# Mutating a minibinder against a DUF1687 domain protein

The target is a DUF1687 domain-containing protein from leotiomyceta: MFKRLFGEHGAKNVVTLFHKPSSQASTRVLTLLKQTHAQSAATATGDQASSHDAQSKAERADFELDVTEAPPTSDQLKNIMEYLGGASAASKVVTGASSEIDALRRLQADGNTFQRPLVVNWNSGRAVVGENESEILSLLKKSAESS

The starting binder is a helical minibinder of 94 residues: SEEELERIFEEILERVARRAARRGERDPRRLIDRFYEALEEADLSRRDRRRIQRLFNAMFAMPRFKERLYGNYGEGLTAEEFFEVMLAFLREEQ

Backbone model:
């Protein structure tokens, strides 16, 4: 059981975009991530004879792309702030927040207080707030885990 | 140790089940919160806890997992159903 729990997630990063469709910045980030995801799948040297749909192409990409309009869960928010430097990141992630606890309360009251676009690599523990292309592309690279 | 991690995981599942039952918890997002609360209380080193947190952070964010969890249980699920989805998903990713 625990061998399966740990072994299946070590090969490919899972990257989430917290998307806001009404934001031009967020749409530019979405386009960047989709293009990068598609390019990584296209350069993979896989057998394509048995596969013919977008799902199969996504499985060959260098990372899994999760695009969500839902706000983060409480634990996702805590992790995102930790990745961005701890409690001092609260105001960068949640509008008006003065602390981690304040950020959590504001998010629970109004999901629109969460800053978007925001990109997270859950495996490497990295996050980018906003649309900085070079930071986002750096986030997509596999790297050795640091702790 | 592998045996120690398995024991700790079972304790986490039991704790989530007890808390969910007392509250009538059926919301998958709250069940995930209960899982992380139990993980924080588990007897784990800081390094092991962070590794497990990142593993589950990634799993819970996977589109296929979210479809299985939210798409099939629109009215909510018990802690036992939640763990069955988790375990079934892990077996299938083999």
């Amino acid at each position: 059981m625990f061998k399966r729990l740990f072994g299946e997630h070590g090969a490919k990063n899972v990257v989430t975009l917290f998307h806001k469709p009404s934001s031009q910045a967020s749409t530019r980030v979405l386009t960047l991530l989709k293009q990068t995801h598609a390019q990584s799948a296209a350069t993979a040297t896989g057998d394509q004879a048995s596969s013919h749909d977008a799902q199969s192409k996504a499985e060959r990409a260098d990372f899994e792309l999760d695009v969500t309009e839902a706000p983060p869960t409480s634990d996702q928010l805590k992790n995102i702030m930790e990745y961005l430097g701890g409690a001092s990141a609260a105001s960068k992630v949640v509008t008006g927040a003065s602390s981690e606890i304040d950020a959590l309360r504001r998010l629970q009251a109004d999901g629109n207080t969460f800053q978007r676009p925001l990109v997270v690599n859950w495996n490497s523990g990295r996050a980018v707030v906003g649309e900085n292309e070079s930071e986002i592309l750096s986030l997509l690279k596999k790297s050795a885990e640091s702790s | 140790s592998e045996e120690e991690l398995e024991r700790i995981f079972e304790e986490i599942l039991e704790r989530v089940a007890r808390r969910a039952a007392r509250r009538g918890e059926r919301d998958p997002r709250r069940l995930i919160d209960r899982f992380y609360e139990a993980l924080e209380e588990a007897d784990l080193s800081r390094r092991d806890r962070r590794r497990i947190q990142r593993l589950f952070n990634a799993m819970f964010a996977m589109p296929r997992f979210k479809e299985r969890l939210y798409g099939n249980y629109g009215e909510g699920l018990t802690a036992e159903e939640f763990f069955e989805v988790m375990l079934a998903f892990l077996r299938e990713e083999q």

The target's site includes a hydrophobic N-terminal stretch (Phe2, Leu5, Phe6), strands bearing Val14, Glu64 and Asp66, and a helix carrying Asp75 to Tyr83 beside the Trp122 loop. The binder's third helix reaches all three regions. All structures and effects on binding are computational predictions, not measurements.

## N57L and P63M

Binder Asn57, in helix 3, hydrogen-bonds to target Asn79 and Tyr83 and rests against Trp122. Binder Pro63, in helix 4, touches target Asp66. With leucine and methionine in their places, is the prediction better, worse or a tie?

Far worse, so the starting design stays. The mutant has no reliable bound arrangement, leaving it unclear which mutation is responsible.

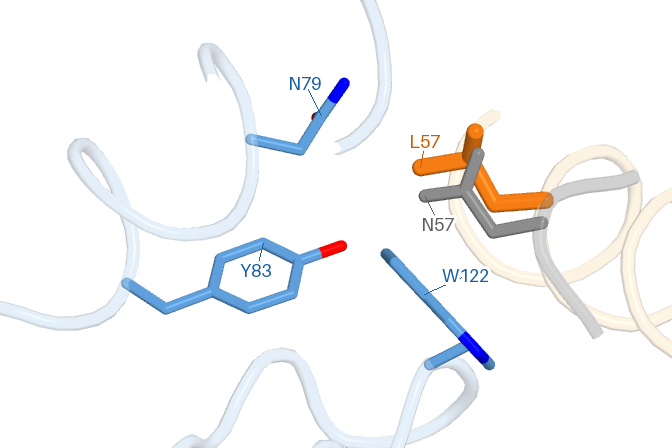
N57L, with the old side chain gray, the new one orange, and target Asn79, Tyr83 and Trp122 blue. Here and below, any dashes link polar atoms that lie close in one sampled model; the description keeps to bonds found in a majority of the models.

## E2Y and Y36S

Binder Glu2, in helix 1, grazes target Phe2 and Lys3, while binder Tyr36, in helix 2, lies against target Asp75. Does this mutant bind more tightly?

No, predicted binding is essentially unchanged, and neither mutation is kept. Tyr2 reaches target Phe6 and Ser36 hydrogen-bonds to target Asp75, but binder Leu90 leaves target Leu5. Gains and losses may cancel.

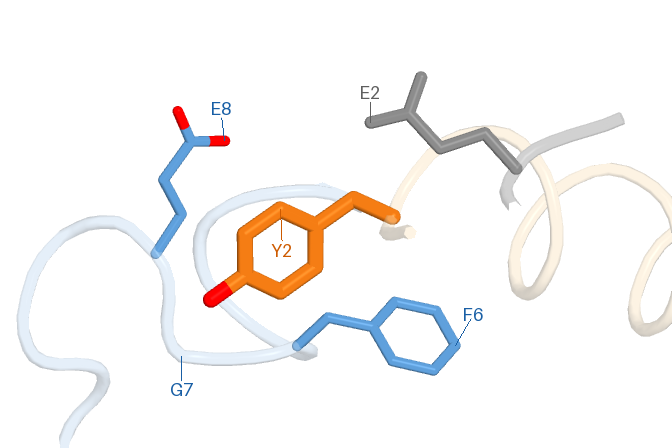
E2Y near target Phe6, Gly7 and Glu8, with the old binder laid onto the new pose.

## I52L and N57M

In binder helix 3, Ile52 touches target Phe6, and Asn57 bonds to target Asn79 and Tyr83. Does the mutant retain less affinity?

No, it is predicted to hold more, and becomes the best design so far. Leu52 has no lasting contact, but Met57 lies across target Asp75, Gln76, Asn79 and Trp122, and binder helix 1 gains contacts with target Phe2. Methionine's flexible reach plausibly outweighs the lost hydrogen bonds, though its contribution is not isolated.

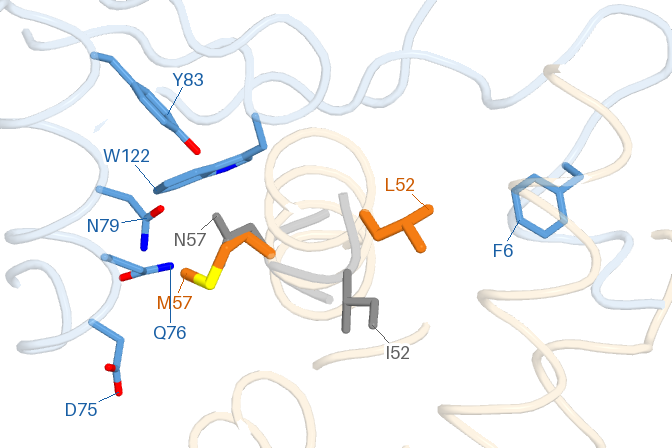
N57M and I52L with target Phe6, Asp75, Gln76, Asn79 and Trp122.

## L55F, M59Y and Q94R

Binder Leu55 and Met59, in helix 3, touch target Leu5, and Leu55 also meets target Phe6. The binder's terminal Gln94 brushes target Arg4 and Glu59. Do these mutations sacrifice binding strength?

Yes, predicted strength falls sharply, and they are dropped. Phe55 trades target Phe6 for Arg4, Tyr59 only skims that arginine, and Arg94 approaches the target's positive Lys12. Crowding by the rings and charge repulsion could both contribute.

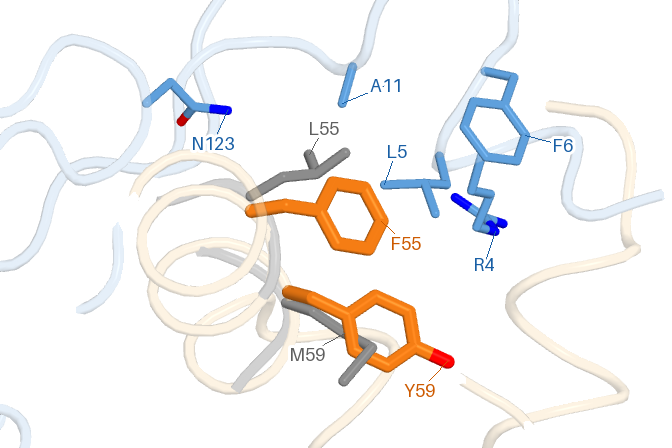
L55F and M59Y beside target Arg4, Leu5 and Phe6.

## R29V and R54K

Binder Arg29, in helix 2, has no stable target contact; Arg54, in helix 3, lies along target Asn123, Ser124 and Gly125. Is binding better after these mutations, or not?

It is predicted to be far worse, so both arginines stay. Val29 remains unengaged, Lys54 hardly reaches the target loop, and the binder shifts. Arginine's broad, flat tip may provide packing that lysine cannot, despite their shared charge.

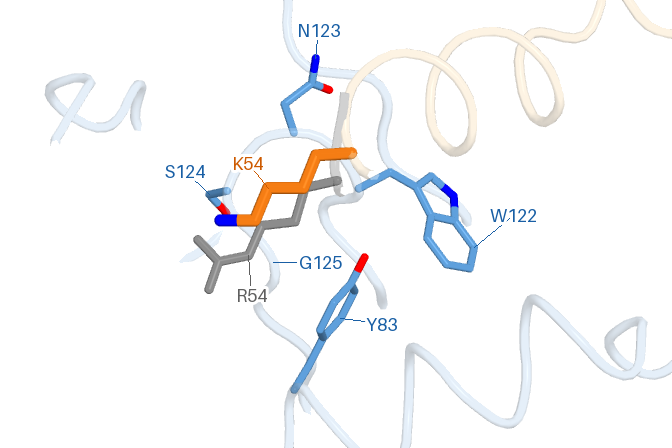
R54K beside target Tyr83 and Trp122 through Gly125.

## L13R and M62S

Binder Leu13, in helix 1, touches target Phe2. Binder Met62, in the loop after helix 3, touches target Arg4 and Val14. Does the mutant bind more tightly than the best design so far?

Yes, modelled binding is tighter, and both mutations carry forward. Arg13 makes no regular contact, while Ser62 hydrogen-bonds to target Glu64. The binder resettles, bringing its Arg51 onto target Phe6. A small hydroxyl probably suits the acidic strand, although the shift may also matter.

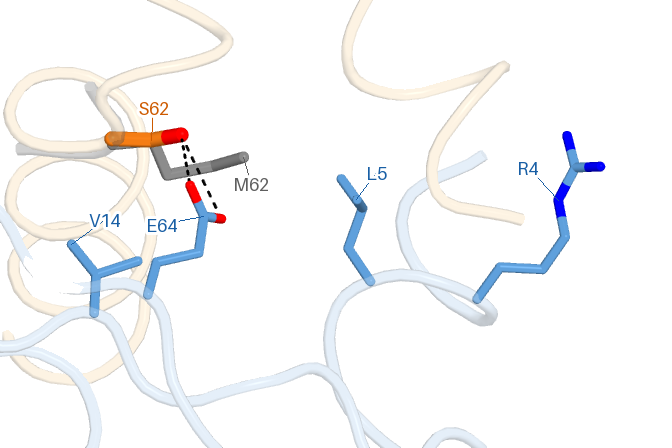
M62S with target Arg4, Leu5, Val14 and Glu64.

## R47E and E93Q

Neither binder Arg47, in helix 3, nor Glu93, in its tail, consistently touches the target. Is less affinity retained with glutamate and glutamine there?

No, computed affinity is about the same, and the mutant is set aside. Neither new residue engages the target, which probably explains the tolerance.

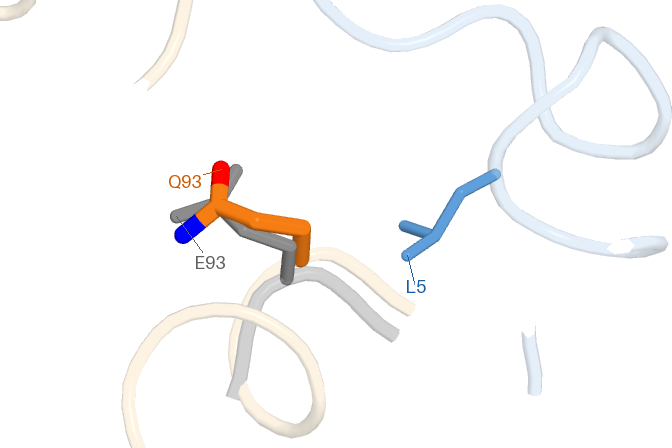
E93Q shown with target Leu5.

## R23E, M57N and S62D

Binder Arg23, in helix 1, has no regular partner. Met57 spans the target's Asp75 helix and Trp122, and Ser62 bonds to target Glu64. Does this combination cost binding strength?

Yes, predicted binding weakens, and it is discarded. Asn57 regains its bonds to target Asn79 and Tyr83 but loses Asp75 and Gln76. Asp62 puts negative charge beside target Glu64. Reduced packing and repulsion are both plausible causes.

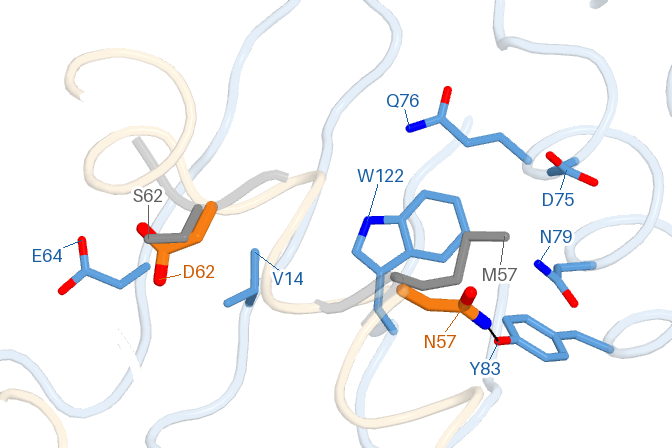
M57N and S62D with target Val14, Glu64, Asn79, Tyr83 and Trp122.

## R54I and A58F

In binder helix 3, Arg54 touches target Gly125, and Ala58 sits against target Val14. Do isoleucine and phenylalanine improve binding, or not?

They do not: the prediction is far worse, and neither is kept. No dependable placement emerges. A ring may not fit where alanine sits, and losing Arg54 may compound the problem.

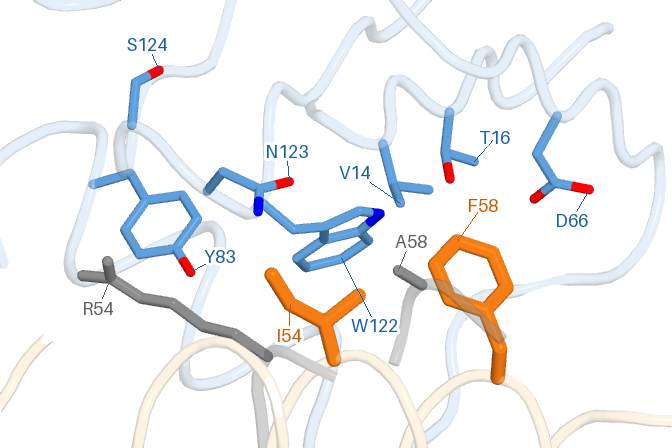
R54I and A58F near target Val14, Thr16, Trp122 and Asn123.

## M57K and P63G

Binder Met57 covers target Asp75, Gln76, Asn79 and Trp122, while binder Pro63 rests on target Glu64 and Asp66. Is this mutant better, worse or tied?

Far worse in the prediction, so it is dropped. Its contacts cannot be assigned with confidence. Lysine may bury a charge, and glycine may loosen the start of helix 4.

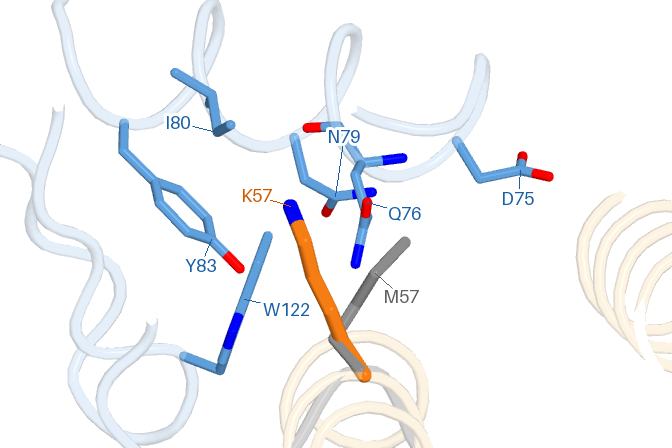
M57K laid onto the earlier design's pose, near target Asp75, Asn79 and Trp122.

## M57N and S62H

Binder Met57 lies between the target's Asp75 helix and Trp122, and Ser62 bonds to target Glu64. Do asparagine and histidine give tighter binding?

No, modelled binding is weaker, and neither carries forward. Asn57 again trades broad packing for hydrogen bonds, while His62 touches target Val14 and Glu64 without serine's bond. Either loss could explain the decline, which here needs no added negative charge.

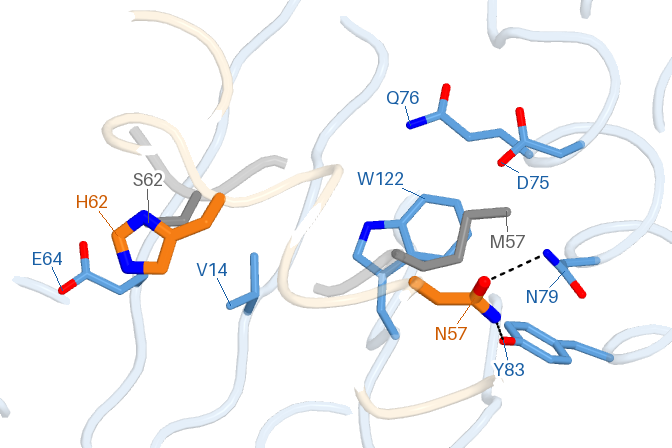
M57N and S62H with target Val14, Glu64, Asn79, Tyr83 and Trp122.

## M57Y, L90I and R91M

Binder Met57 bridges the target's Asp75 helix and Trp122. In binder helix 5, Leu90 touches target Leu5, and Arg91 has no regular partner. Does the mutant retain less affinity?

Yes, far less is predicted, and it is discarded. Tyr57 hydrogen-bonds to target Asn79 but loses Gln76; Ile90 keeps target Leu5, and Met91 reaches target Met1. These contacts do not explain so large a drop, though the rigid ring may fit poorly.

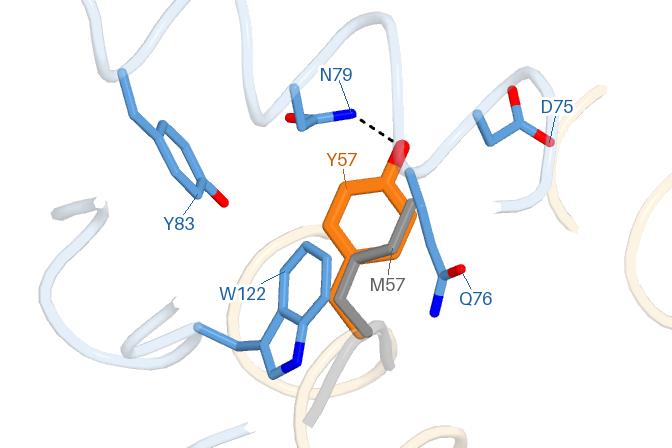
M57Y among target Asp75, Gln76, Asn79, Tyr83 and Trp122.

## R50Y and A58V

In binder helix 3, Arg50 forms a salt bridge with target Glu82, and Ala58 touches target Val14. Do these mutations sacrifice strength?

Yes, computed strength falls, so both are dropped. Tyr50 has no lasting contact, while Val58 adds target Trp122 and Asn123. The lost salt bridge may outweigh that packing, or valine may crowd the site.

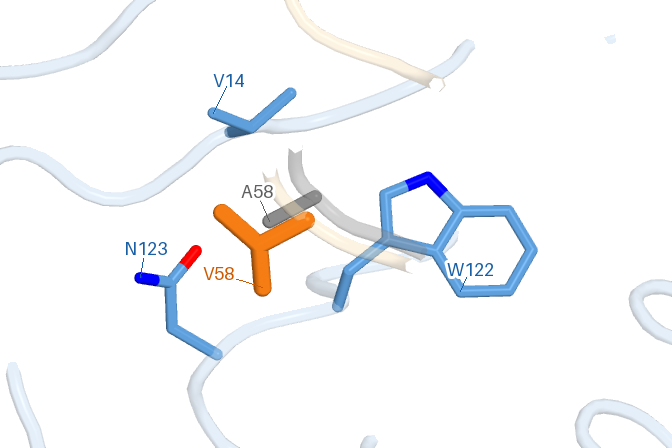
A58V beside target Val14, Trp122 and Asn123.

## R51I, R54H and M57K

Along binder helix 3, Arg51 touches target Phe6, Arg54 target Gly125, and Met57 the target's Asp75 helix and Trp122. Is binding better with all three replaced, or not?

It is predicted to be far worse, and none is kept. The binder cannot be reliably placed. Earlier mutants with Lys57 or without Arg54 also fare badly, so both changes are suspects.

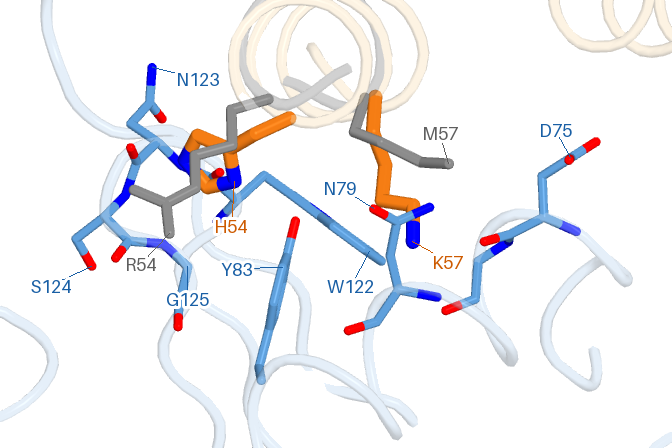
R54H and M57K laid onto the earlier design's pose, near target Asn79 and Trp122 through Gly125.

## L90V and R91H

In binder helix 5, Leu90 touches target Leu5, while Arg91 is unengaged. Are valine and histidine better, worse or a tie?

A predicted tie, so the best design so far stands. Val90 touches target Arg4 and Leu5, and His91 hydrogen-bonds to target Arg4. The added contacts bring no evident benefit, perhaps because they only offset valine's smaller surface.

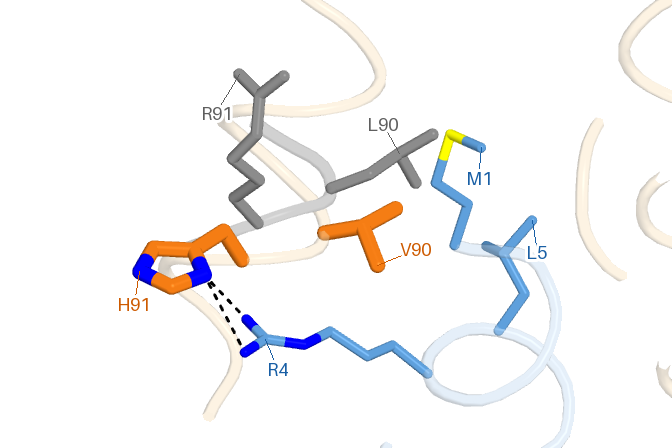
L90V and R91H with target Met1, Arg4 and Leu5.

## R7E, M57N and S62M

Binder Arg7, in helix 1, has no stable contact. Met57 spans the target's Asp75 helix and Trp122, and Ser62 bonds to target Glu64. Does this mutant bind more tightly?

No, predicted binding is much weaker, and it is set aside. Glu7 stays unengaged, Asn57 resumes its starting contacts, and Met62 touches only target Val14. Binder Pro63 also leaves target Glu64. Losing both the packing at 57 and the bond at 62 is the likely cost.

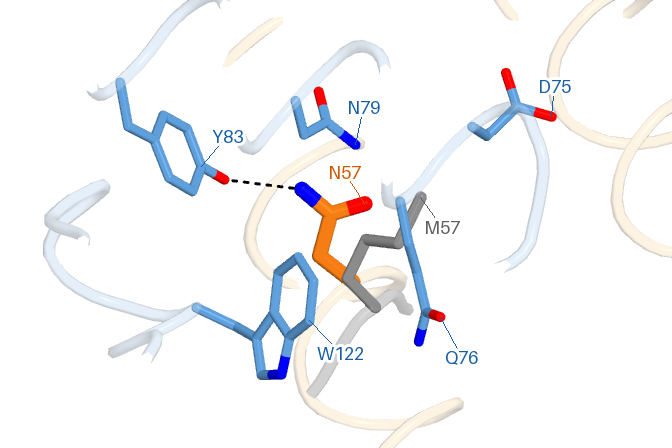
M57N among target Asp75, Gln76, Asn79, Tyr83 and Trp122.

## E81Q, L90M and E93K

Binder Leu90 touches target Leu5, while binder Glu81, also in helix 5, and Glu93, in the tail, lack regular partners. Does the mutant hold less affinity?

No, it is predicted to hold more, and becomes the best design so far. Met90 reaches target Met1, Phe2 and Leu5, and its backbone hydrogen-bonds to target Arg4. Gln81 stays unengaged, and Lys93 only brushes target Arg4. Wider hydrophobic coverage is a plausible reason, though the charge changes may contribute.

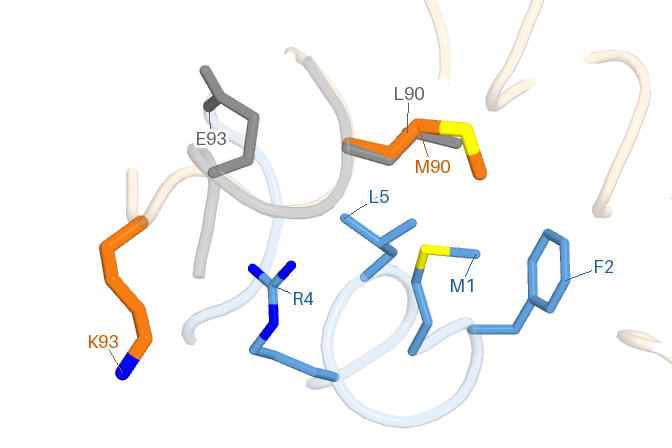
L90M and E93K with target Met1, Phe2, Arg4 and Leu5.

## F56H, P63D and E92D

Binder Phe56, in helix 3, grazes target Phe2, and Pro63 rests on target Glu64 and Asp66. In the binder's tail, the Glu92 backbone bonds to target Arg4. Do these mutations give up binding strength?

Yes, a large loss is predicted, and they are discarded. No trustworthy bound arrangement remains. Asp63 would face two acidic target residues, making repulsion likely, and His56 could disturb the binder's own packing.

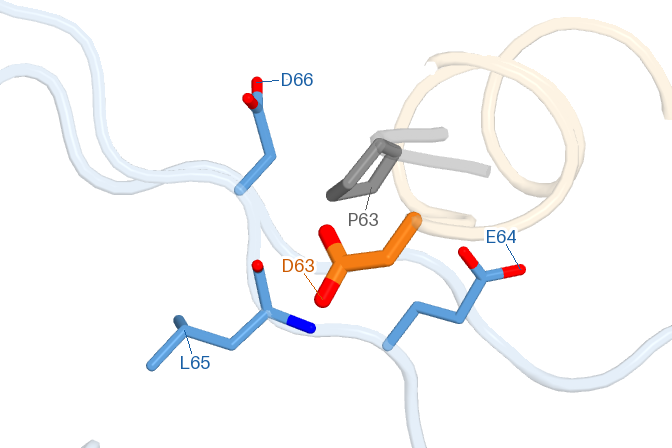
P63D laid onto the earlier design's pose, beside target Glu64, Leu65 and Asp66.

## The design with L13R, I52L, N57M, M62S, E81Q, L90M and E93K

The best design overall has a confidently modelled interface and is predicted to bind far better than the start: SEEELERIFEEIRERVARRAARRGERDPRRLIDRFYEALEEADLSRRDRRRLQRLFMAMFASPRFKERLYGNYGEGLTAEQFFEVMLAFMREKQ

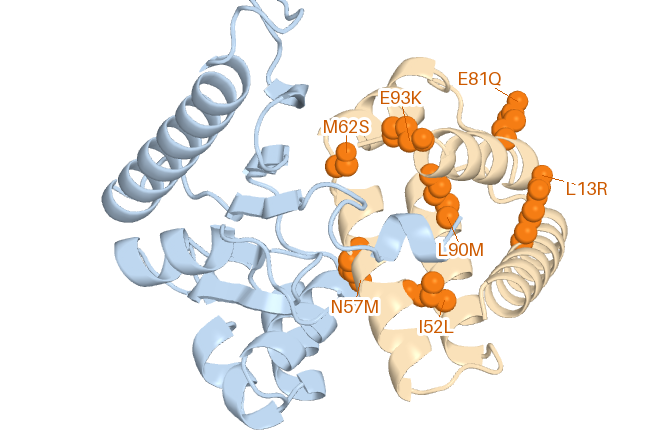
The final complex, with the target pale blue, the binder pale orange, and side chains that differ from the start as orange spheres.

## What this target wants from a binder

The predictions favor an interface built around binder helix 3, although every mutant combines changes, so single-position preferences are inferences. They favor flexible methionine at 57 against the target's Asp75 helix and Trp122, arginine at 54 along target Asn123 to Gly125, and small alanine at 58 against target Val14.

The target's hydrophobic N-terminal stretch appears to suit binder Leu52, Leu55 and Met90, supported by helix 1. Its acidic Glu64 and Asp66 are met by a hydrogen bond from binder Ser62, packing from Pro63, and salt bridges from Arg64 and Lys66.

The predictions disfavor mutants with acidic residues at binder positions 62 or 63, rings at 55, 57, 58 or 59, lysine or leucine at 57, or replacements for Arg50, Arg54 or Pro63. Extra contacts alone do not ensure better predicted binding; side chains that fit the available space and local charge appear to matter more.